The target was the TLDc domain-containing protein from Coregonus.

Target sequence: MGGMDCSTSTLTVIRDNYGQVFGAFCPTTLRISLSYYGTGHTFLFSFSPQLQVYEWKFSNSFFVKGSPDYLAFGGGGGLFGLWLDDGLIHGRSQRCDTFDNDVLSSSDDFLINDLEVWAIS

Starting nanobody, numbered sequentially along the chain: QVQLQESGGGLVQAGGSLRLSCAASGTIADFKLMGWYRQAPGKERELVAGISFLGGTAYADSVKSRFTISRDNAKNTVYLQMNSLKPEDTAVYYCAAAYAGERGSTYWGQGTQVTVSS

Co-folded model of the target and the binder:
């Protein structure tokens, strides 16, 4: 139960099996939680195929969810902006209400070739 | 209004190095992403390297370990150090930046030619 660094921001960067590069910024440490967490400073982004930031659309507060079975960014209506399985092998991206994002990969489903998490406190 | 201006391109022999610079002018706010893209004749524009406001980077596989992206916030400038250049690196290189805000707030430079001769 030692001190938790609640001020740490994280940037998740993914390169998928199609060669696309995209990810999410979260203003908090990623964790397992029974409910959504994060703030409206959370966003999705893409470097490829286009350079784009997808910011909060004020539609809901479904920023980050860390289930035991998956990690997801953005939600609503059963759709996730970016969804990663617990093994960090399979991912999914769909247009979600939170960010009104484009599908981040070339397909709704993708495999994760590289994943990096950058932490800044 | 934001303008991005690339510089540092030119003709170089294979195995050589170049350093590209991209200076941003106008009202430069908190760009979340900046990057270098390239387009060779007859090909689609492709990502070369990207850098986030937190310093996280991403590279195309074809340039990894040879190219390094960096940014200098004091000069409002992003750089691409290109080492061990190959003829297939020949392209027009574009600087790009994305601002958080309304959708579609992405800015592009006019491009700088890099030609690598054998």
């Amino acid at each position: 139960m030692g001190g938790m660094d609640c001020s740490t921001s994280t940037l998740t960067v993914i390169r998928d099996n199609y060669g696309q590069v995209f990810g999410a910024f979260c203003p908090t440490t990623l964790r397992i939680s029974l409910s959504y967490y994060g703030t409206g400073h959370t966003f999705l982004f893409s470097f490829s195929p286009q350079l784009q930031v997808y910011e909060w659309k004020f539609s809901n507060s479904f920023f980050v969810k860390g289930s035991p079975d998956y990690l997801a960014f953005g939600g609503g209506g059963g759709l996730f902006g970016l969804w990663l399985d617990d093994g960090l092998i399979h991912g999914r991206s769909q247009r979600c209400d939170t960010f009104d994002n484009d599908v981040l990969s070339s397909s709704d489903d993708f495999l994760i070739n590289d994943l990096e998490v950058w932490a800044i406190s | 209004q934001v303008q991005l201006q690339e510089s540092g391109g030119g003709l170089v022999q294979a195995g050589g190095s170049l350093r590209l610079s991209c200076a941003a002018s106008g009202t430069i706010a908190d760009f979340k992403l900046m990057g270098w893209y390239r387009q060779a004749p007859g090909k689609e524009r492709e990502l070369v390297a990207g850098i986030s406001f937190l310093g996280g980077t991403a590279y195309a596989d074809s340039v990894k370990s040879r190219f390094t992206i960096s940014r200098d916030n004091a000069k409002n400038t992003v750089y691409l150090q290109m080492n061990s250049l190959k003829p297939e690196d020949t392209a027009v290189y574009y600087c790009a930046a994305a601002y958080a805000g309304e959708r579609g707030s992405t800015y592009w430079g006019q491009g700088t030619q890099v030609t690598v001769s054998s």

All structures and binding effects described here were computed; none were measured.

The first round put leucine in place of the binder's Met34 and asparagine in place of Ser52. Both original residues grazed the target's Phe47, and Ser52 also grazed its Leu11. The variant was predicted to perform worse than the starting design, which remained the reference. Leu34 kept its light contact, while Asn52 pressed against Leu11, perhaps an awkward setting for a polar amide.

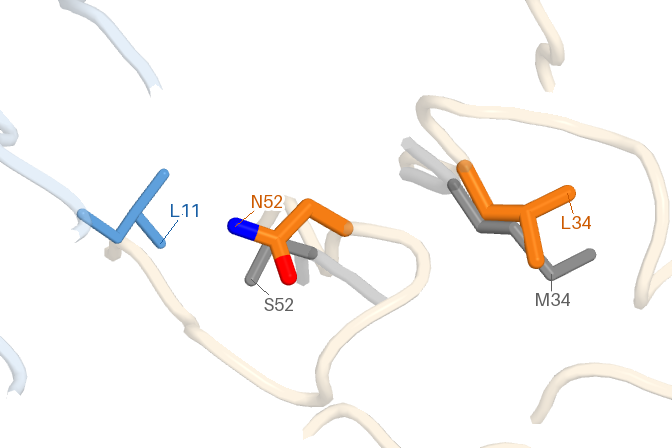
Asn52 and Leu34 with the target's Leu11; close-ups show old side chains in gray, new ones in orange and target residues in blue. Here and below, any dashes link polar atoms that lie close in one sampled model; the text goes by what most predictions agree on, which may be fewer bonds.

Next came valine in place of Ala58, a CDR2 residue just reaching the target's Val13 and Val21. The edit was predicted to make the binder more potent, and this design became the reference. Val58 packed against the target's Val21 and Phe47, its extra methyl groups probably filling hydrophobic space that alanine had left open.

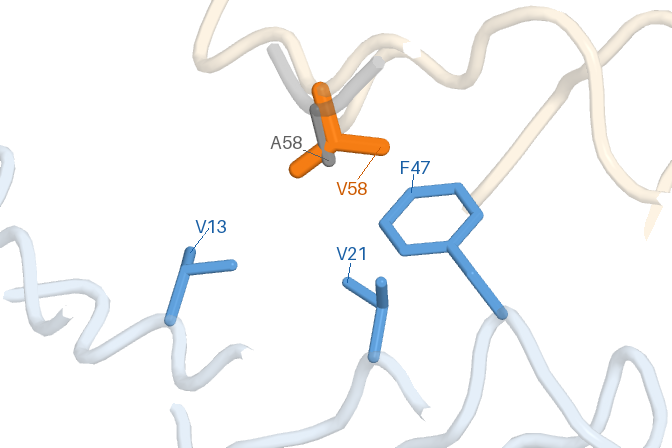
Valine in place of Ala58, with the target's Val13, Val21 and Phe47.

Round three introduced proline in place of Tyr59, whose backbone hydrogen-bonded to the target's Arg15, and lysine in place of Ser105, which brushed the target's Gln52. In the model, the variant appeared to match the reference and was not kept. Neither new residue held a steady contact, and Val58 lost its packing on the target's Phe47. New contacts may have compensated: the binder's Asp61 packed on Arg15, and its Gly104 backbone bonded to Gln52.

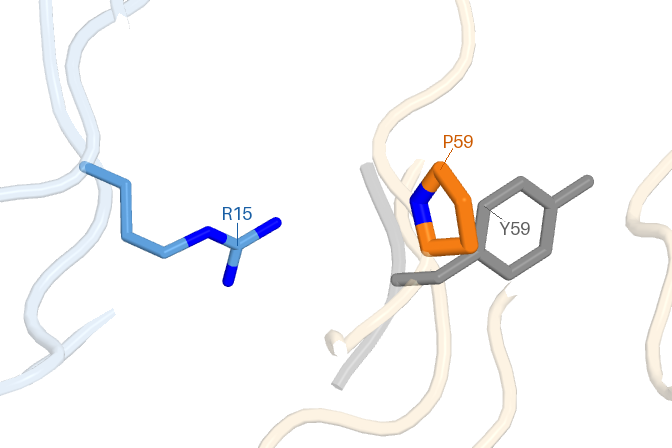
Proline in place of Tyr59, with the target's Arg15.

Round four paired glycine in place of Leu33 with arginine in place of Tyr99. Leu33, in CDR1, nestled among the target's Phe45, Phe47, Leu51 and Val53, whereas Tyr99, in CDR3, only skimmed Val53. The pair sharply lowered predicted binding and was dropped. No reliable binding mode emerged, plausibly because glycine left that hydrophobic cluster unfilled.

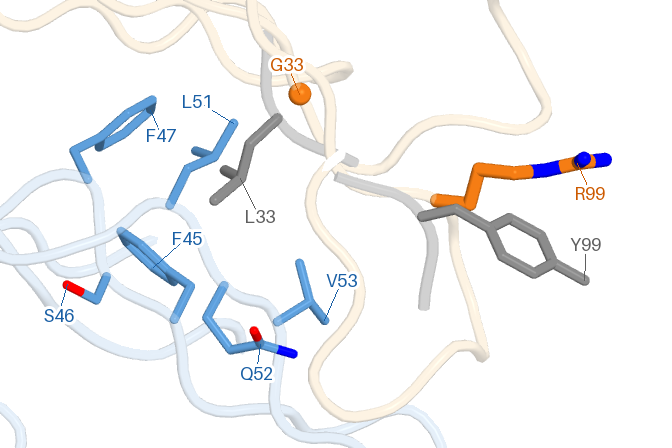
The Gly33 and Arg99 variant overlaid on the reference pose, with target residues including Phe45, Phe47, Leu51 and Val53.

Lysine in place of Gly50 was then combined with threonine in place of Glu102. The original residues lightly touched the target's Phe47 and Gln52, respectively. With these edits included, the binder was expected to fall far short of the reference. It could not be placed confidently on the target. A long, charged lysine may have crowded the aromatic Phe47, although the edits were not separated.

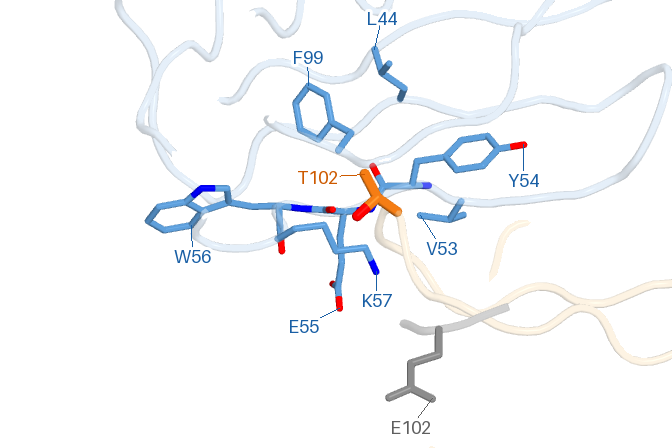
Threonine in place of Glu102, overlaid on the reference pose, with target residues including Val53, Glu55 and Lys57.

Round six tested only serine in place of Leu33, the residue seated among the target's Phe45, Phe47, Leu51 and Val53. The computed verdict was severe impairment, and leucine stayed. Again no dependable pose was found. This single edit marked Leu33 as a likely anchor, whose nonpolar bulk a small hydroxyl side chain could not replace.

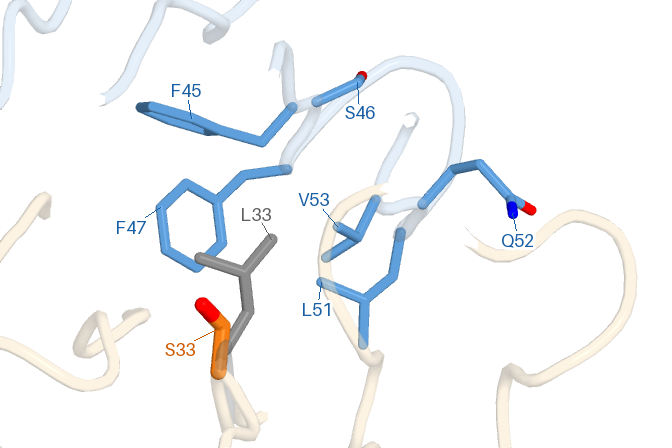
Serine in place of Leu33, overlaid on the reference pose, with target residues including Phe45, Phe47, Leu51 and Val53.

Round seven placed two edits in CDR2: arginine in place of Phe53, which lay against the target's Phe25 and Phe43, and serine in place of Gly56, which grazed its Trp118. The variant performed worse than the reference in the prediction and was set aside. Ser56 packed on Trp118, but Arg53 found no stable partner. The lost aromatic packing probably outweighed the added contact.

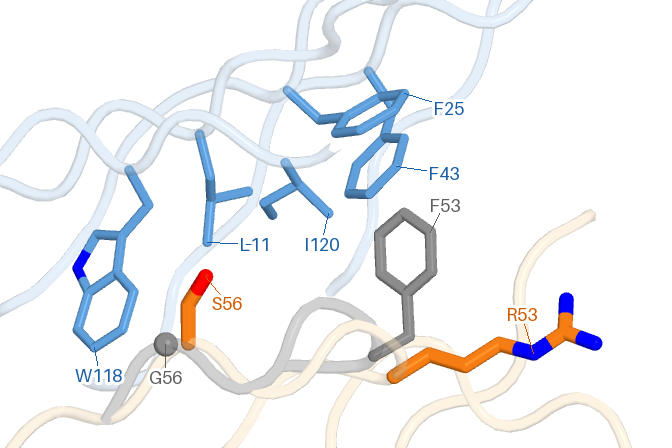
Arg53 and Ser56, with the target's Leu11, Phe25, Phe43, Trp118 and Ile120.

Arginine in place of Tyr99 returned, now with glycine in place of Ala100. Tyr99 skimmed the target's Val53, and Ala100 rested on its Glu55. Together they were predicted to render the binder more potent, and both entered the reference. Arg99 barely reached Val53, Gly100 grazed Val53 and Glu55, and the binder's framework Tyr37 gained packing on the target's Leu51. The loop may have settled differently, but neither edit could be credited alone. Arginine's tolerance here suggested that Gly33 had caused the loss in round four.

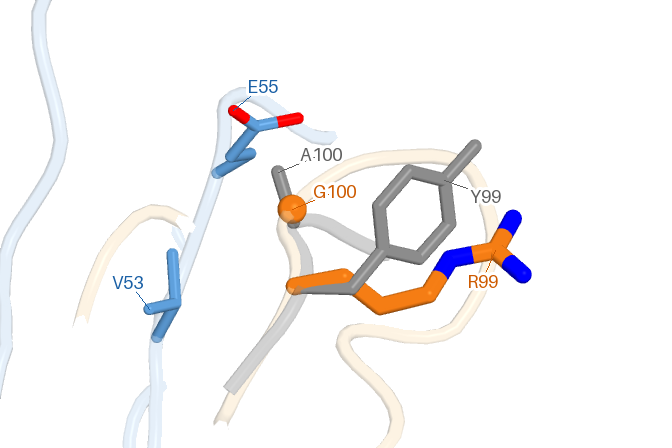
Arg99 and Gly100, with the target's Val53 and Glu55.

Round nine tried aspartate in place of Gly55, a binder residue at the fringe of the target's Trp118. The modelled binder appeared to equal the reference, which went unchanged. Asp55 was just as peripheral, presumably leaving its charge in solvent.

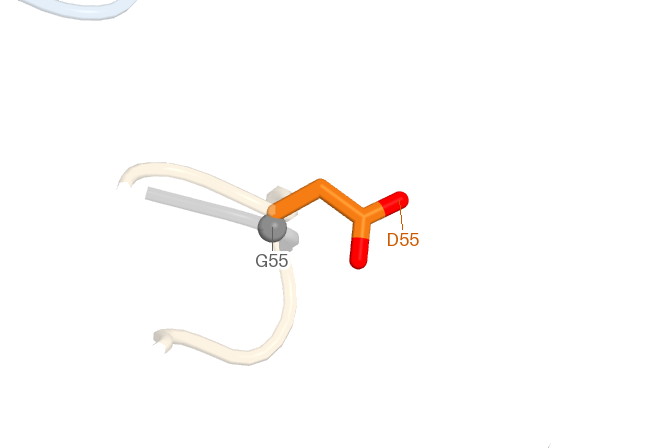
Aspartate in place of the binder's Gly55.

Round ten brought glutamate in place of Gly100, which grazed the target's Val53 and Glu55, and valine in place of Arg103, which had no lasting target contact. Here predicted binding fell steeply, and neither edit was retained. Val103 also stayed clear of the target, but Glu100 sat close to Glu55, making repulsion between the carboxylates the likeliest cause.

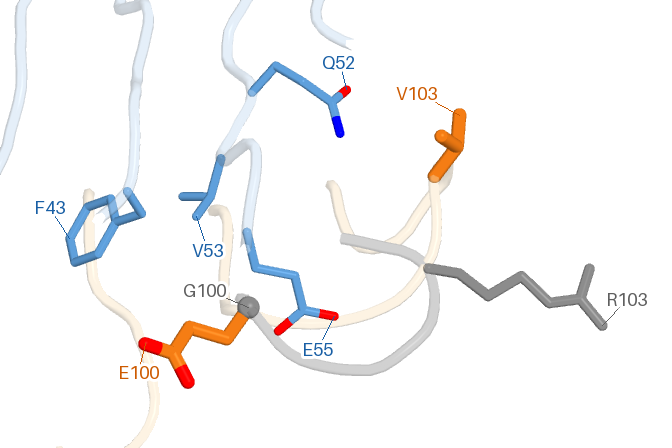
Glu100 and Val103, with the target's Phe43, Gln52, Val53 and Glu55.

Leucine in place of the binder's Ile51 followed, at a position in marginal contact with the target's Phe47. The variant was expected to track the reference closely and was not adopted. The contact remained slight, so exchanging one hydrophobic isomer for another probably changed little.

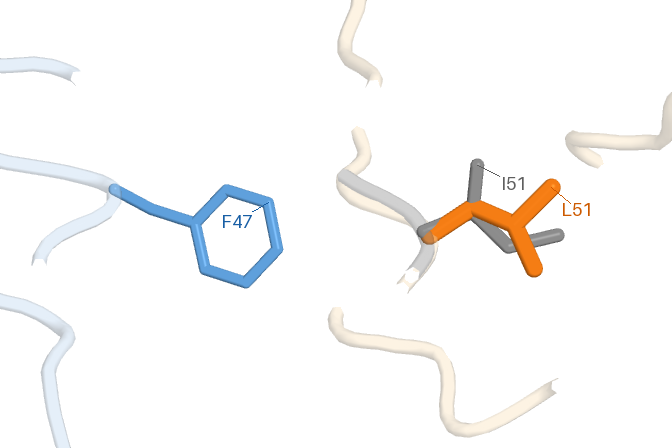
Leucine in place of the binder's Ile51, with the target's Phe47.

Round twelve combined isoleucine in place of Gly56 with serine in place of Gly104. Gly56 had brushed the target's Leu11 and Trp118, and Gly104 its Gln52 and Val53. The predicted verdict was improvement, and the pair joined the reference. Ile56 packed on Leu11 and Trp118, while Ser104 hydrogen-bonded to the backbone of Val53. Either the newly covered hydrophobic surface or the added bond could have helped.

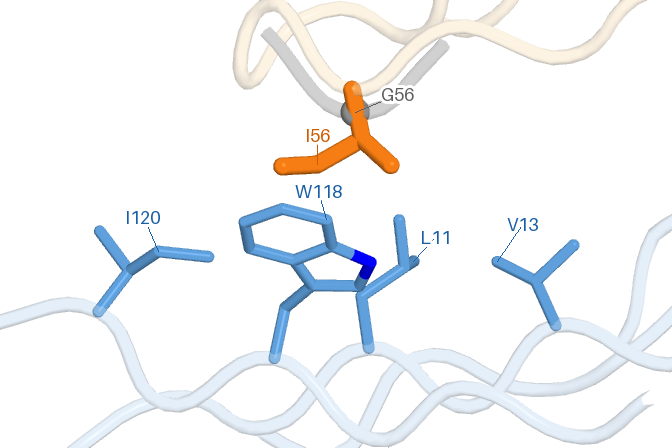
Isoleucine in place of Gly56, with the target's Leu11, Val13, Trp118 and Ile120.

Tyrosine in place of Ser104 came next, changing the residue bonded to the target's Val53 backbone. The variant was predicted to perform on par with the reference, and serine stayed. Tyr104 made no steady contact, so the bond seemed dispensable, hinting that Ile56 had mattered more in the preceding round.

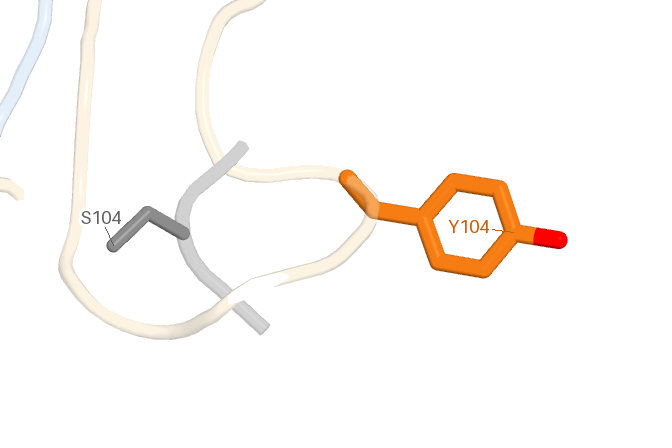
Tyrosine in place of Ser104, with the reference binder overlaid on the new pose.

Round fourteen used tryptophan in place of both Ile56, which packed on the target's Leu11 and Trp118, and Arg99, which skimmed its Val53. The edits left the binder far less potent in the prediction and were discarded. Trp56 packed on the target's Leu11, Val13, Phe47 and Trp118 and hydrogen-bonded to its Glu116, while Trp99 still barely met Val53. These richer contacts did not explain the loss, and either edit could have been responsible.

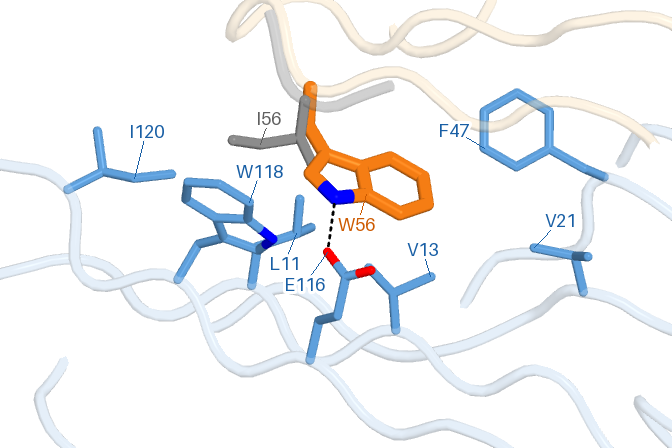
Tryptophan in place of Ile56, with target residues including Leu11, Val13, Phe47, Glu116 and Trp118.

Serine in place of Leu33 was revisited alongside tyrosine in place of Gly100. Leu33 contacted the target's Phe45, Phe47, Leu51 and Val53, and Gly100 lightly touched its Val53 and Glu55. In the model, the binder appeared to underperform the reference by a wide margin, with no trustworthy pose. Ser33 alone had done the same earlier, so little could be learned about Tyr100.

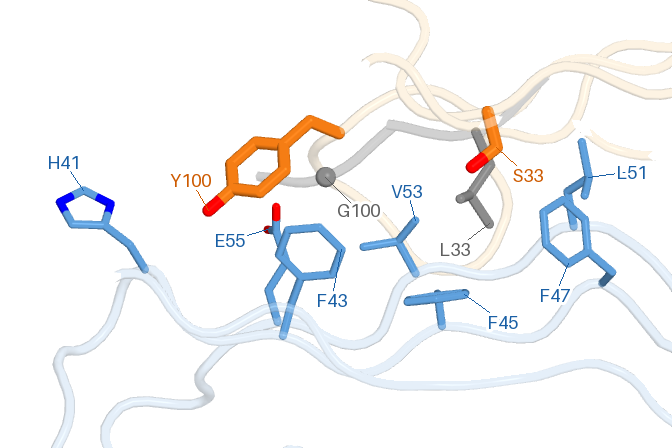
Ser33 and Tyr100, with target residues including Phe45, Phe47, Leu51, Val53 and Glu55.

Round sixteen isolated leucine in place of Met34, which grazed the target's Phe47. The edit kept predicted binding steady and was not carried forward. Leu34 made the same faint contact, which pointed to Asn52 as the likelier liability in the first round.

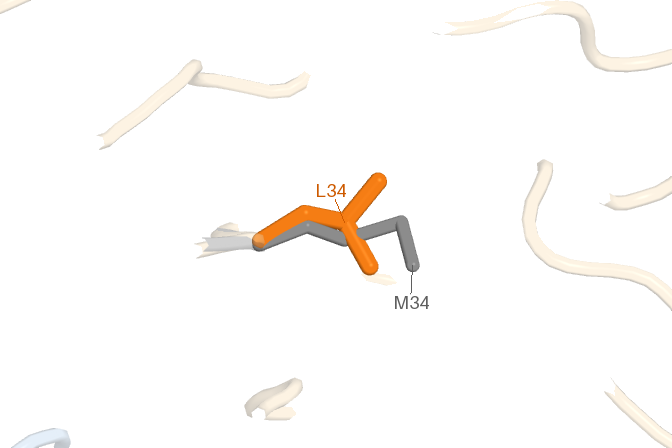
Leucine in place of the binder's Met34.

Round seventeen introduced lysine in place of Ser52, which lightly touched the target's Leu11 and Phe47, and serine in place of Arg99, which brushed its Val53. With both included, the binder was expected to trail the reference badly, and no convincing pose was obtained. Like asparagine, lysine may have been too large and polar for position 52, though Ser99 could also have contributed.

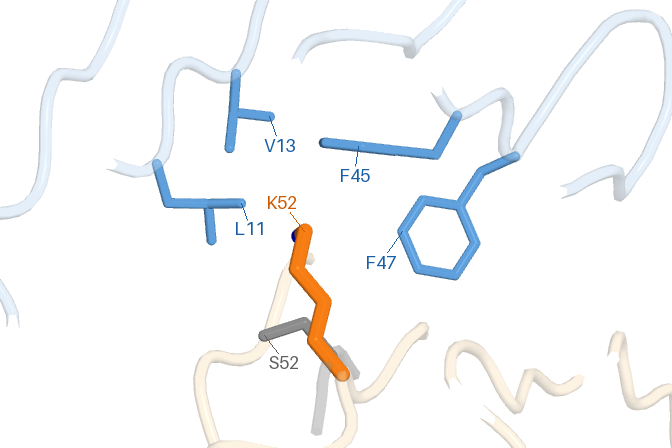
Lysine in place of Ser52, with the target's Leu11, Val13, Phe45 and Phe47.

The best design was therefore that of round twelve, carrying Ile56, Val58, Arg99, Gly100 and Ser104. It had a confidently modelled interface and was predicted to bind far better than the starting nanobody.

Final sequence: QVQLQESGGGLVQAGGSLRLSCAASGTIADFKLMGWYRQAPGKERELVAGISFLGITVYADSVKSRFTISRDNAKNTVYLQMNSLKPEDTAVYYCAAARGGERSSTYWGQGTQVTVSS

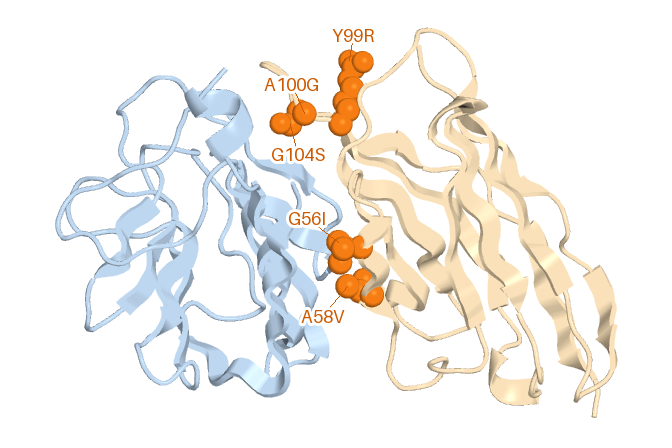
The final complex, with the target in pale blue, the binder in pale orange and side chains that differ from the start as orange spheres.

Overall, the predictions favored nonpolar side chains fitted to the target's hydrophobic strands. The binder's Leu33 was the clearest requirement, filling the cluster of Phe45, Phe47, Leu51 and Val53. An aromatic residue at binder position 53 suited the target's Phe25 and Phe43, with the untested Leu54 packing alongside. Medium, branched side chains suited positions 58 and 56, covering the target's Val21 and Phe47, and its Leu11 and Trp118, respectively. In CDR3, Arg99 and Gly100 were favored as a pair, while Gly101 and Thr106 supplied hydrogen bonds to the target's Glu55 and to its Leu51 and Gln52.

The predictions argued against shrinking the binder's Leu33. Less conclusively, because the edits came in pairs, they disfavored charge at binder positions 50 and 53, larger polar residues at 52, an acid at 100 beside the target's Glu55, and tryptophans at 56 and 99 together. The edits tried at binder positions 34, 51, 55 and 104 made little predicted difference on their own.